# Reshaping a nanobody against Grainyhead-like protein 3

A tyrosine sits at the end of a helix in Grainyhead-like protein 3, here from a percomorph fish. Around it, loops and strands offer backbone groups, hydrophobic side chains and scattered charges to a 121-residue nanobody. All structures and binding outcomes here are computed rather than measured.

Target sequence: MKRLYPDREQVSSAPSKHARREDPQRVLLYVRTHTEEVFDALMLSAPTLSGLRDAVSEKYGLQKDTIGKIYKKCKRGIFIHMDDNIIQHYTNQAAFLIEMSEVSNGQFQVTLIEV

Starting nanobody: QVQLVESGGGLVQAGDSLRLSCAASGLTDSINTMGWFRQAPGREREFVASITRKGGELWGTDSVKGRFAISRDNAKNTMYLQMNSLKPEDTAVYYCAAHEQSRSSTEYRYWGQGTQVTVSS

Structure prediction before any mutation:
Amino acid sequence: MKRLYPDREQVSSAPSKHARREDPQRVLLYVRTHTEEVFDALMLSAPTLSGLRDAVSEKYGLQKDTIGKIYKKCKRGIFIHMDDNIIQHYTNQAAFLIEMSEVSNGQFQVTLIEV
Amino acid sequence: QVQLVESGGGLVQAGDSLRLSCAASGLTDSINTMGWFRQAPGREREFVASITRKGGELWGTDSVKGRFAISRDNAKNTMYLQMNSLKPEDTAVYYCAAHEQSRSSTEYRYWGQGTQVTVSS
Repeated sequence: MKRLYPDREQVSSAPSKHARREDPQRVLLYVRTHTEEVFDALMLSAPTLSGLRDAVSEKYGLQKDTIGKIYKKCKRGIFIHMDDNIIQHYTNQAAFLIEMSEVSNGQFQVTLIEV
Repeated sequence: QVQLVESGGGLVQAGDSLRLSCAASGLTDSINTMGWFRQAPGREREFVASITRKGGELWGTDSVKGRFAISRDNAKNTMYLQMNSLKPEDTAVYYCAAHEQSRSSTEYRYWGQGTQVTVSS
């Protein structure tokens, strides 16, 4: 009986590091710019700052290496640095107004304004 | 192989609005980014804003935030700058520029001749 196909093949239950590869945790955000009226879905390929940069870069046609810091502006007006820890703890479907501004020649920052 | 023509400049009073247009012609299929620059007398040219074909907006200076809006009609190859609540400090020649890459504060490859905006107090 051992090693019978069911015990292994079912992968039956034990969540494992493979579960992340086969069923990866995805972060879904909603974003719009100031001039848009409707939010778009922004699906991150990984729950990381790099995944957020990739998604913003692809959505808006920007080169990833020109995106500097990404901030979150909370409803009370406080700015915080976006990082992997914050992104990993988002509940699904958070919504933001996105602003992008040049900080220095050739570099810009992104601000996600909580709505 | 791309030509840019600005229009919509003029003389206005403080508090007025103007809408600038920049029409692109020629081999425009490769143009991803269009932007506005301005130069006041005795000052260096400054970046105002740009917009990509996918609608990504980049803003250069806080002094126009909330008063100016940038937009683009890809079907007409035309970019617009809506300037509201104009101030004398906004007086400048406004230049349209365009580039193939999606971003870059480096060189914009194509430039228009500029349109004068004068805001009297």

Numbering runs sequentially along each chain. The nanobody's CDR2 loop lies against target Tyr60 and pairs with the strand carrying Met100 and Glu102, while CDR3 reaches target Gln63. Each variant changes the baseline, meaning the best nanobody so far.

## 1. Thr52 to Asn and Leu58 to Tyr

This CDR2 variant is predicted to lose much of its affinity. In the baseline, Thr52 hydrogen-bonds to the backbone of target Tyr60, and Leu58 rests against target Leu62 and Phe108. The variant cannot be placed reliably on the target, and either change could be responsible.

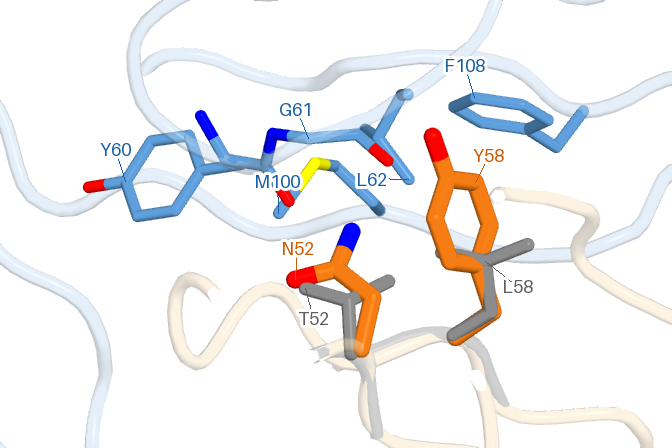
Thr52 to Asn and Leu58 to Tyr, overlaid on the baseline pose near target Tyr60, Leu62 and Phe108, with old side chains gray, new ones orange and target residues blue. These views use one predicted model apiece and draw its polar contacts as dashes; the description keeps to bonds found in a majority of the models.

## 2. Lys54 to Gln and Ser102 to Gln

Computed against the baseline, this pair is negative for binding. Lys54 hydrogen-bonds to the backbone of target Glu58 and lies along Lys59 and Tyr60; glutamine touches Tyr60 and Gly61 without that bond. In CDR3, position 102 trades a hydrogen bond to the backbone of target Gln63 for contact with Leu62. A new bond from binder Ser105 to target Glu102 apparently cannot cover the losses.

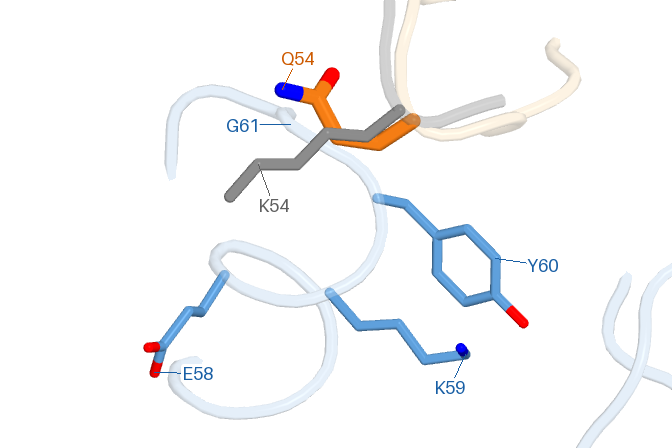
Lys54 to Gln beside target Glu58, Lys59, Tyr60 and Gly61.

## 3. Lys54 to Tyr

The complex with Tyr54 is predicted to bind far less tightly than the baseline, and no dependable pose emerges. A rigid, neutral ring is probably a poor substitute for lysine, whose flexible chain brings a positive charge to the backbone carbonyls at the end of the target's helix.

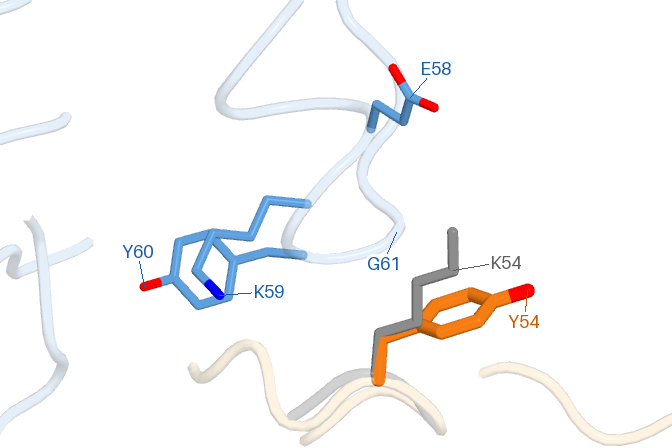
Lys54 to Tyr, overlaid on the baseline pose near target Glu58 and Tyr60.

## 4. Leu58 to Ile and Ser102 to Ala

This variant is expected to gain affinity. Ile58 keeps leucine's contacts with target Leu62 and Phe108 and adds Ser101 and Glu102, perhaps because its beta-branched shape suits strand pairing. Ala102 gives up the hydrogen bond to target Gln63 and only grazes that loop. Elsewhere, binder Lys54 meets target Gly61, and binder Thr106 bonds to target Asn105. Neither change can be credited alone, and both enter the baseline.

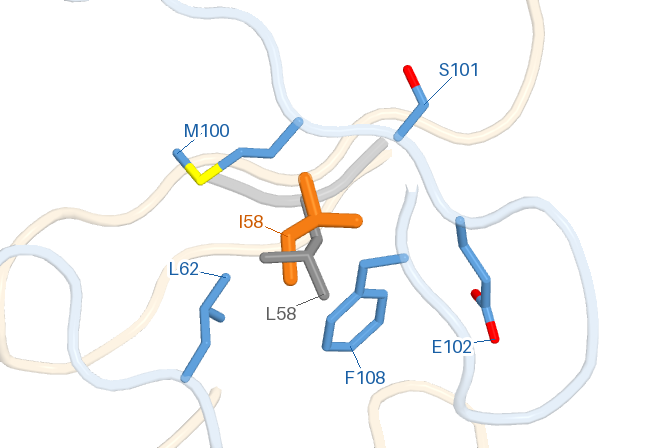
Leu58 to Ile among target Leu62, Ser101, Glu102 and Phe108.

## 5. Glu57 to Phe and Ile58 to Lys

The computed effect of these CDR2 changes is strongly negative. Glu57 normally hydrogen-bonds to target Thr35, and Ile58 covers target Leu62 and Phe108. The variant has no trustworthy pose. A charge on that hydrophobic patch is a plausible cause, although the bulky Phe57 may contribute.

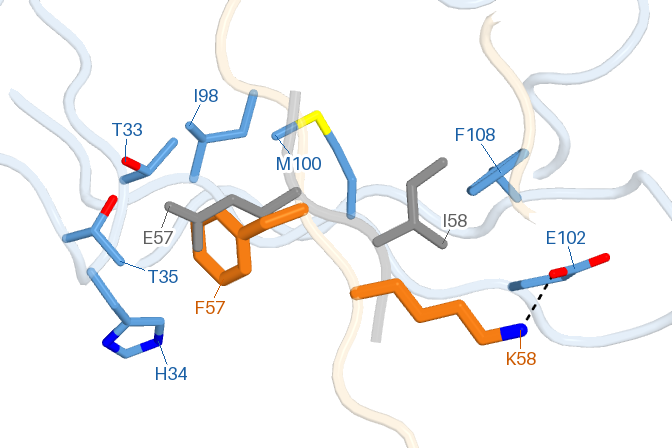
Glu57 to Phe and Ile58 to Lys near target Thr35, Met100 and Phe108.

## 6. Thr106 to Pro

With Pro106 in CDR3, the modelled complex binds less tightly. Threonine sits against target Asn105 and hydrogen-bonds to it, whereas proline makes no lasting contact. Proline has neither a hydroxyl nor a backbone NH, and its ring may also bend the loop.

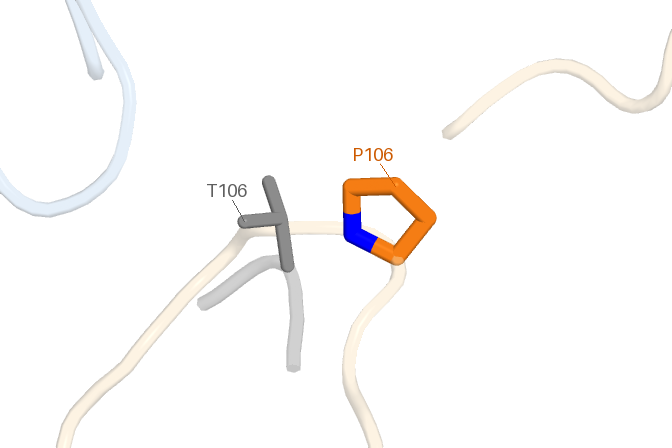
Thr106 to Pro, with the baseline nanobody overlaid on the variant's pose.

## 7. Arg103 to Tyr

The Tyr103 variant is predicted to keep about the same affinity. This CDR3 position exchanges arginine's contact with target Gln63 for tyrosine's contact with target Phe108. The trade seems roughly even, and the baseline retains arginine.

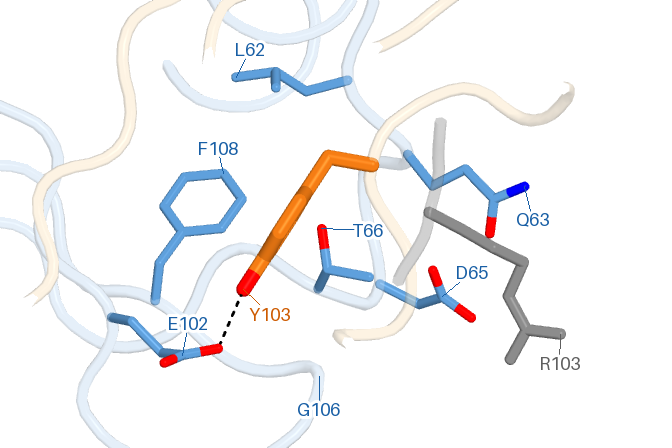
Arg103 to Tyr near target Gln63, Asp65 and Phe108.

## 8. Gly55 to Asn and Ile58 to Phe

In the computed comparison, this pair is a large setback for binding. Gly55 lightly brushes target Tyr60, while Ile58 fits against target Leu62, Phe108 and the neighboring strand. Both replacements add bulk to CDR2 and may crowd it, but the variant yields no reliable structure to inspect.

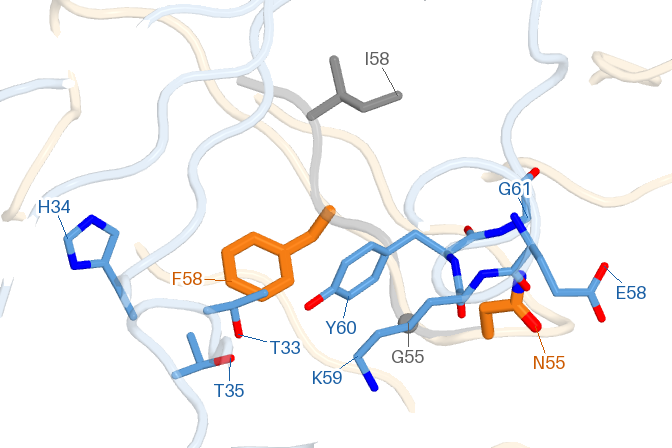
Gly55 to Asn and Ile58 to Phe, overlaid on the baseline pose with target Thr35, Lys59 and Tyr60.

## 9. Glu57 to Leu

The Leu57 complex is predicted to bind more tightly. Glutamate's hydrogen bond to target Thr35 disappears, and leucine only skims Thr33, Thr35 and Met100. Over in CDR1, Asn32 gains a bond to the backbone of target Gly61. The local contacts do not explain the gain, though removing a charge may lower the cost of shedding water. Leu57 joins the baseline.

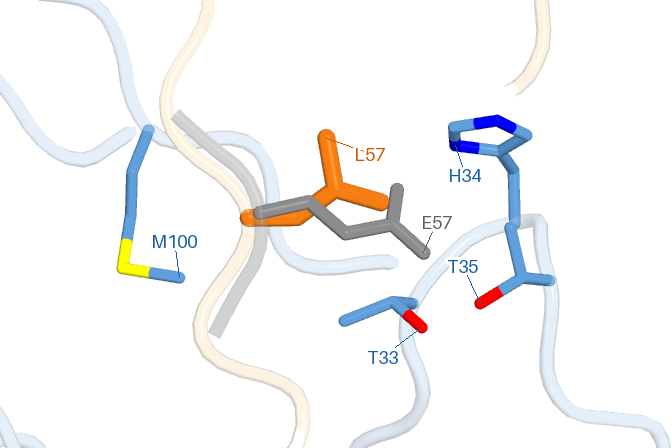
Glu57 to Leu beside target Thr33, His34, Thr35 and Met100.

## 10. Gly55 to Asp

The Asp55 variant is expected to lose affinity sharply. Gly55 makes only faint contact with target Thr33 and Tyr60, yet replacing it leaves no convincing pose. Glycine takes little room and allows unusual backbone angles, and CDR2 may depend on either property.

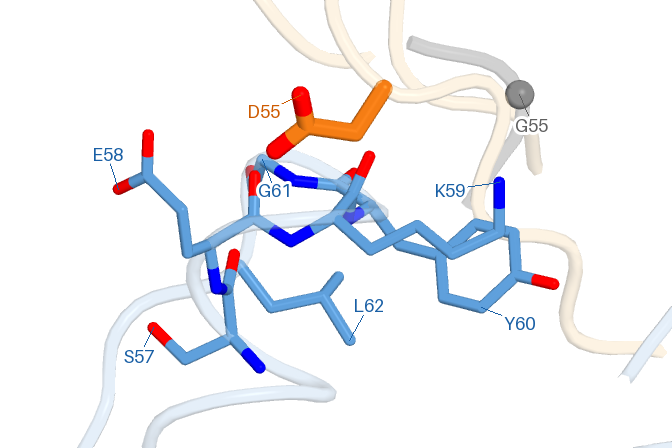
Gly55 to Asp, overlaid on the baseline pose near target Glu58, Lys59 and Tyr60.

## 11. Thr52 to Trp

Computed against the baseline, Trp52 is strongly negative for binding. Threonine's hydrogen bond to the backbone of target Tyr60 gives way to ring contacts with Tyr60, Leu62, Met100 and Phe108. The nanobody shifts: its Asn32 loses the bond to target Gly61, and its Ile58 leaves target Leu62 and Ser101. New contacts form at binder positions 57, 102 and 104, but apparently cannot replace the original fit.

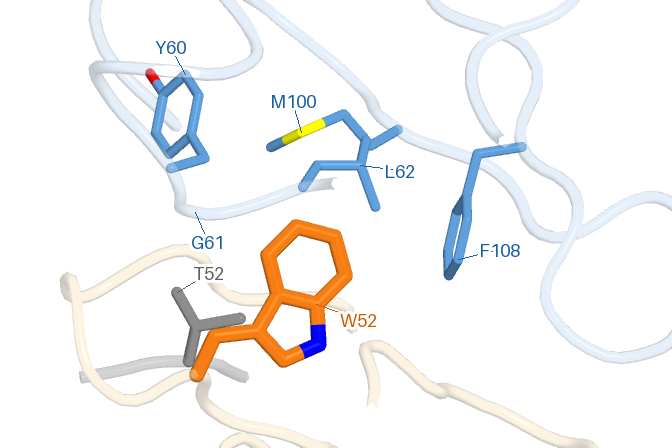
Thr52 to Trp among target Tyr60, Leu62, Met100 and Phe108.

## 12. Ser105 to Asn and Thr106 to Asn

With both asparagines, the modelled complex binds less tightly. Binder position 105 still hydrogen-bonds to target Glu102 but loses its backbone bond there. Position 106 and the nearby Ser104 both lose their bonds to target Asn105. Short hydroxyl side chains seem to fit this network better than longer amides.

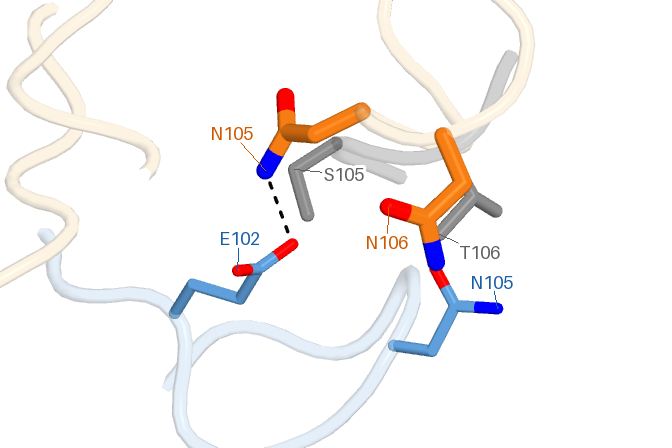
Ser105 to Asn and Thr106 to Asn beside target Glu102 and Asn105.

## 13. Gly55 to Asn

Asn55 alone is predicted to cost a great deal of affinity. Glycine's light touch on target Thr33 and Tyr60 is replaced by an uncertain pose. Since neutral asparagine fares like aspartate, size or backbone geometry is a likelier explanation than charge.

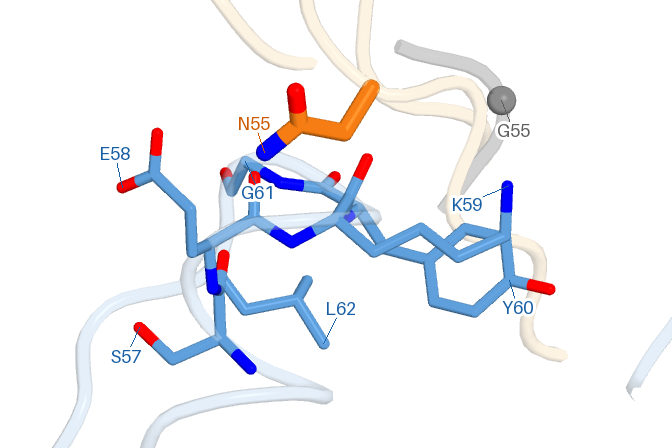
Gly55 to Asn, overlaid on the baseline pose near target Lys59, Tyr60 and Gly61.

## 14. Gly56 to Ala

The computed outcome for Ala56 is heavily negative. Gly56, also in CDR2, just reaches target Tyr60 and Met100. One added methyl group is enough to prevent a reliable placement, which suggests very little spare room or a backbone shape that needs glycine.

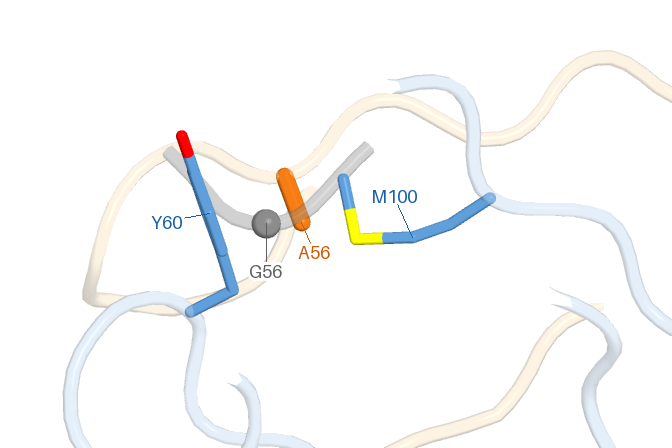
Gly56 to Ala beside target Tyr60 and Met100.

## 15. Gln101 to Asp and Ser105 to Asp

With these CDR3 aspartates, the complex is predicted to bind much less tightly. Position 101 loses its slight contact with target Gly61 and Gln63, and position 105 gives up its bonds to target Glu102, merely grazing Gly106. Bonds from binder Arg103 and Ser104 to target Gln63 and Asn105 also disappear. Repulsion from the target's acidic Glu102 or Asp65 may be pushing the loop away.

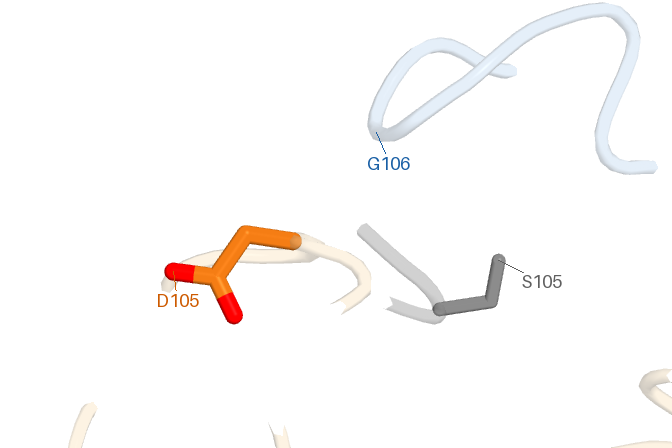
Ser105 to Asp near target Gly106, with the baseline nanobody overlaid on the variant's pose.

## 16. Gly56 to Trp and Ser104 to Asn

This variant is expected to suffer a large loss of affinity. In the baseline, Gly56 lies by target Tyr60 and Met100, and Ser104 bonds to target Asn105; the new contacts cannot be established. Given the alanine result, Trp56 is the likelier cause, though Asn104 is untested alone.

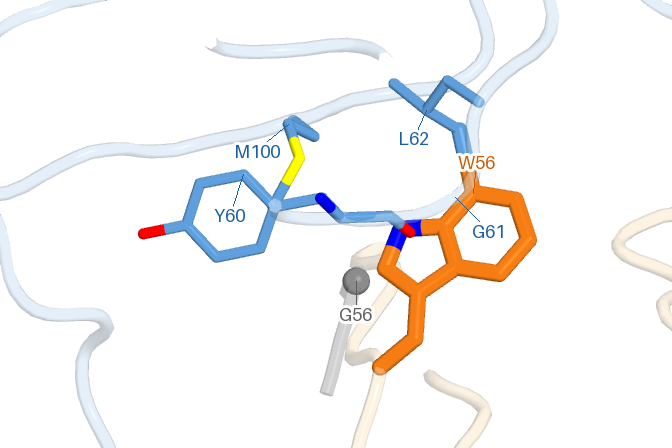
Gly56 to Trp near target Tyr60, Leu62 and Met100.

## 17. Gly56 to Phe

Phe56 comes out far below the baseline in computed binding. Target Tyr60 and Met100, which glycine only brushes, might look like good partners for an aromatic ring, but no credible pose results. Position 56 again appears to need glycine's small size or flexibility.

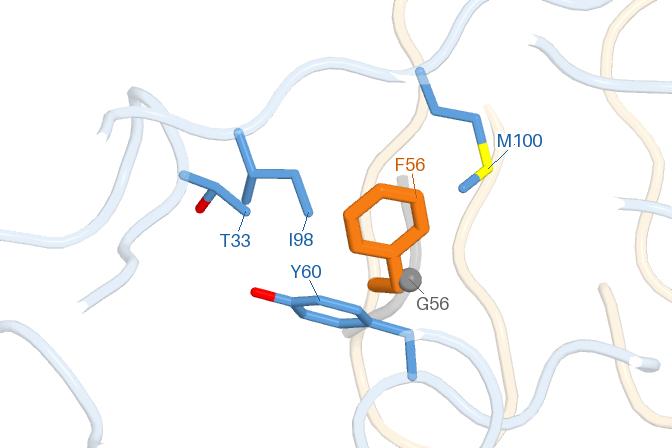
Gly56 to Phe near target Thr33, Tyr60, Ile98 and Met100.

## 18. Gly55 to Phe and Leu57 to Ile

The complex carrying this pair is predicted to bind far less tightly. The original residues sit lightly against target Thr33, Thr35, Tyr60 and Met100, and the variant's placement is unresolved. Losing Gly55 could account for the whole drop, so little can be said about Ile57.

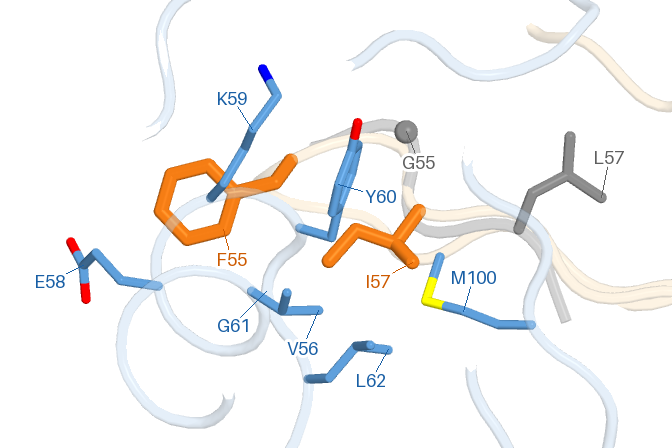
Gly55 to Phe and Leu57 to Ile, overlaid on the baseline pose near target Tyr60 and Met100.

## 19. Gly55 to Ala and Ser105 to Thr

This variant is predicted to lose much of its affinity. Threonine retains a hydroxyl, but without a dependable pose it is unclear whether Ser105's bonds to target Glu102 survive. Earlier results point to Ala55, beside target Tyr60, as the more probable cause.

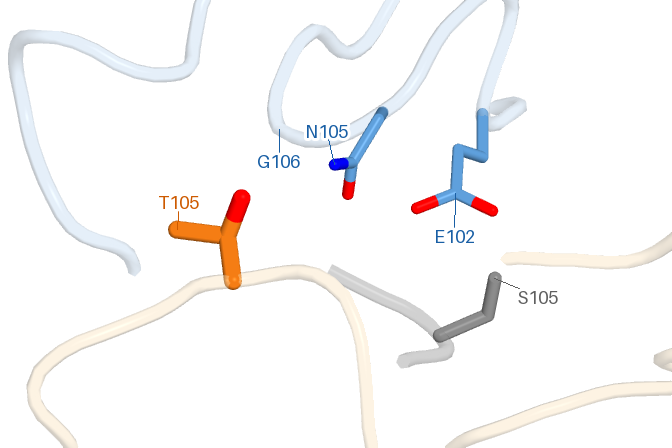
Ser105 to Thr, overlaid on the baseline pose near target Glu102, Asn105 and Gly106.

## What this target wants from a binder

The best design is variant 9, which carries Glu57 to Leu, Leu58 to Ile and Ser102 to Ala. Its predicted binding is far better than the starting nanobody's, and its interface is modelled with confidence.

Final nanobody: QVQLVESGGGLVQAGDSLRLSCAASGLTDSINTMGWFRQAPGREREFVASITRKGGLIWGTDSVKGRFAISRDNAKNTMYLQMNSLKPEDTAVYYCAAHEQARSSTEYRYWGQGTQVTVSS

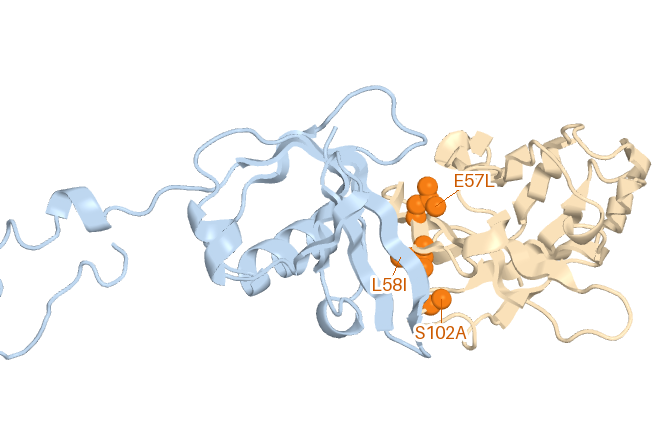
The final complex, with the target pale blue, the nanobody pale orange and the changed side chains as orange spheres.

The predictions favor a compact CDR2. Small, polar Thr52 bonds to the backbone of target Tyr60, and long, positive Lys54 forms a hydrogen bond and a salt bridge with target Glu58. Leucine is preferred to glutamate at position 57, and hydrophobic Ile58 covers target Leu62, Met100 and Phe108. Binder Trp59 pairs backbone to backbone with the target strand, and framework Lys65 forms a salt bridge with target Glu99, although neither is varied here.

In CDR3, the predictions favor short hydroxyl side chains at positions 104 to 106, facing target Glu102 and Asn105, while position 103 accepts arginine or tyrosine. They disfavor proline at 106, paired aspartates at 101 and 105, and large rings at 52 or 54. Most consistently, they favor keeping binder Gly55 and Gly56: these residues hardly touch the target, yet every variant that replaces either is predicted to bind far more weakly.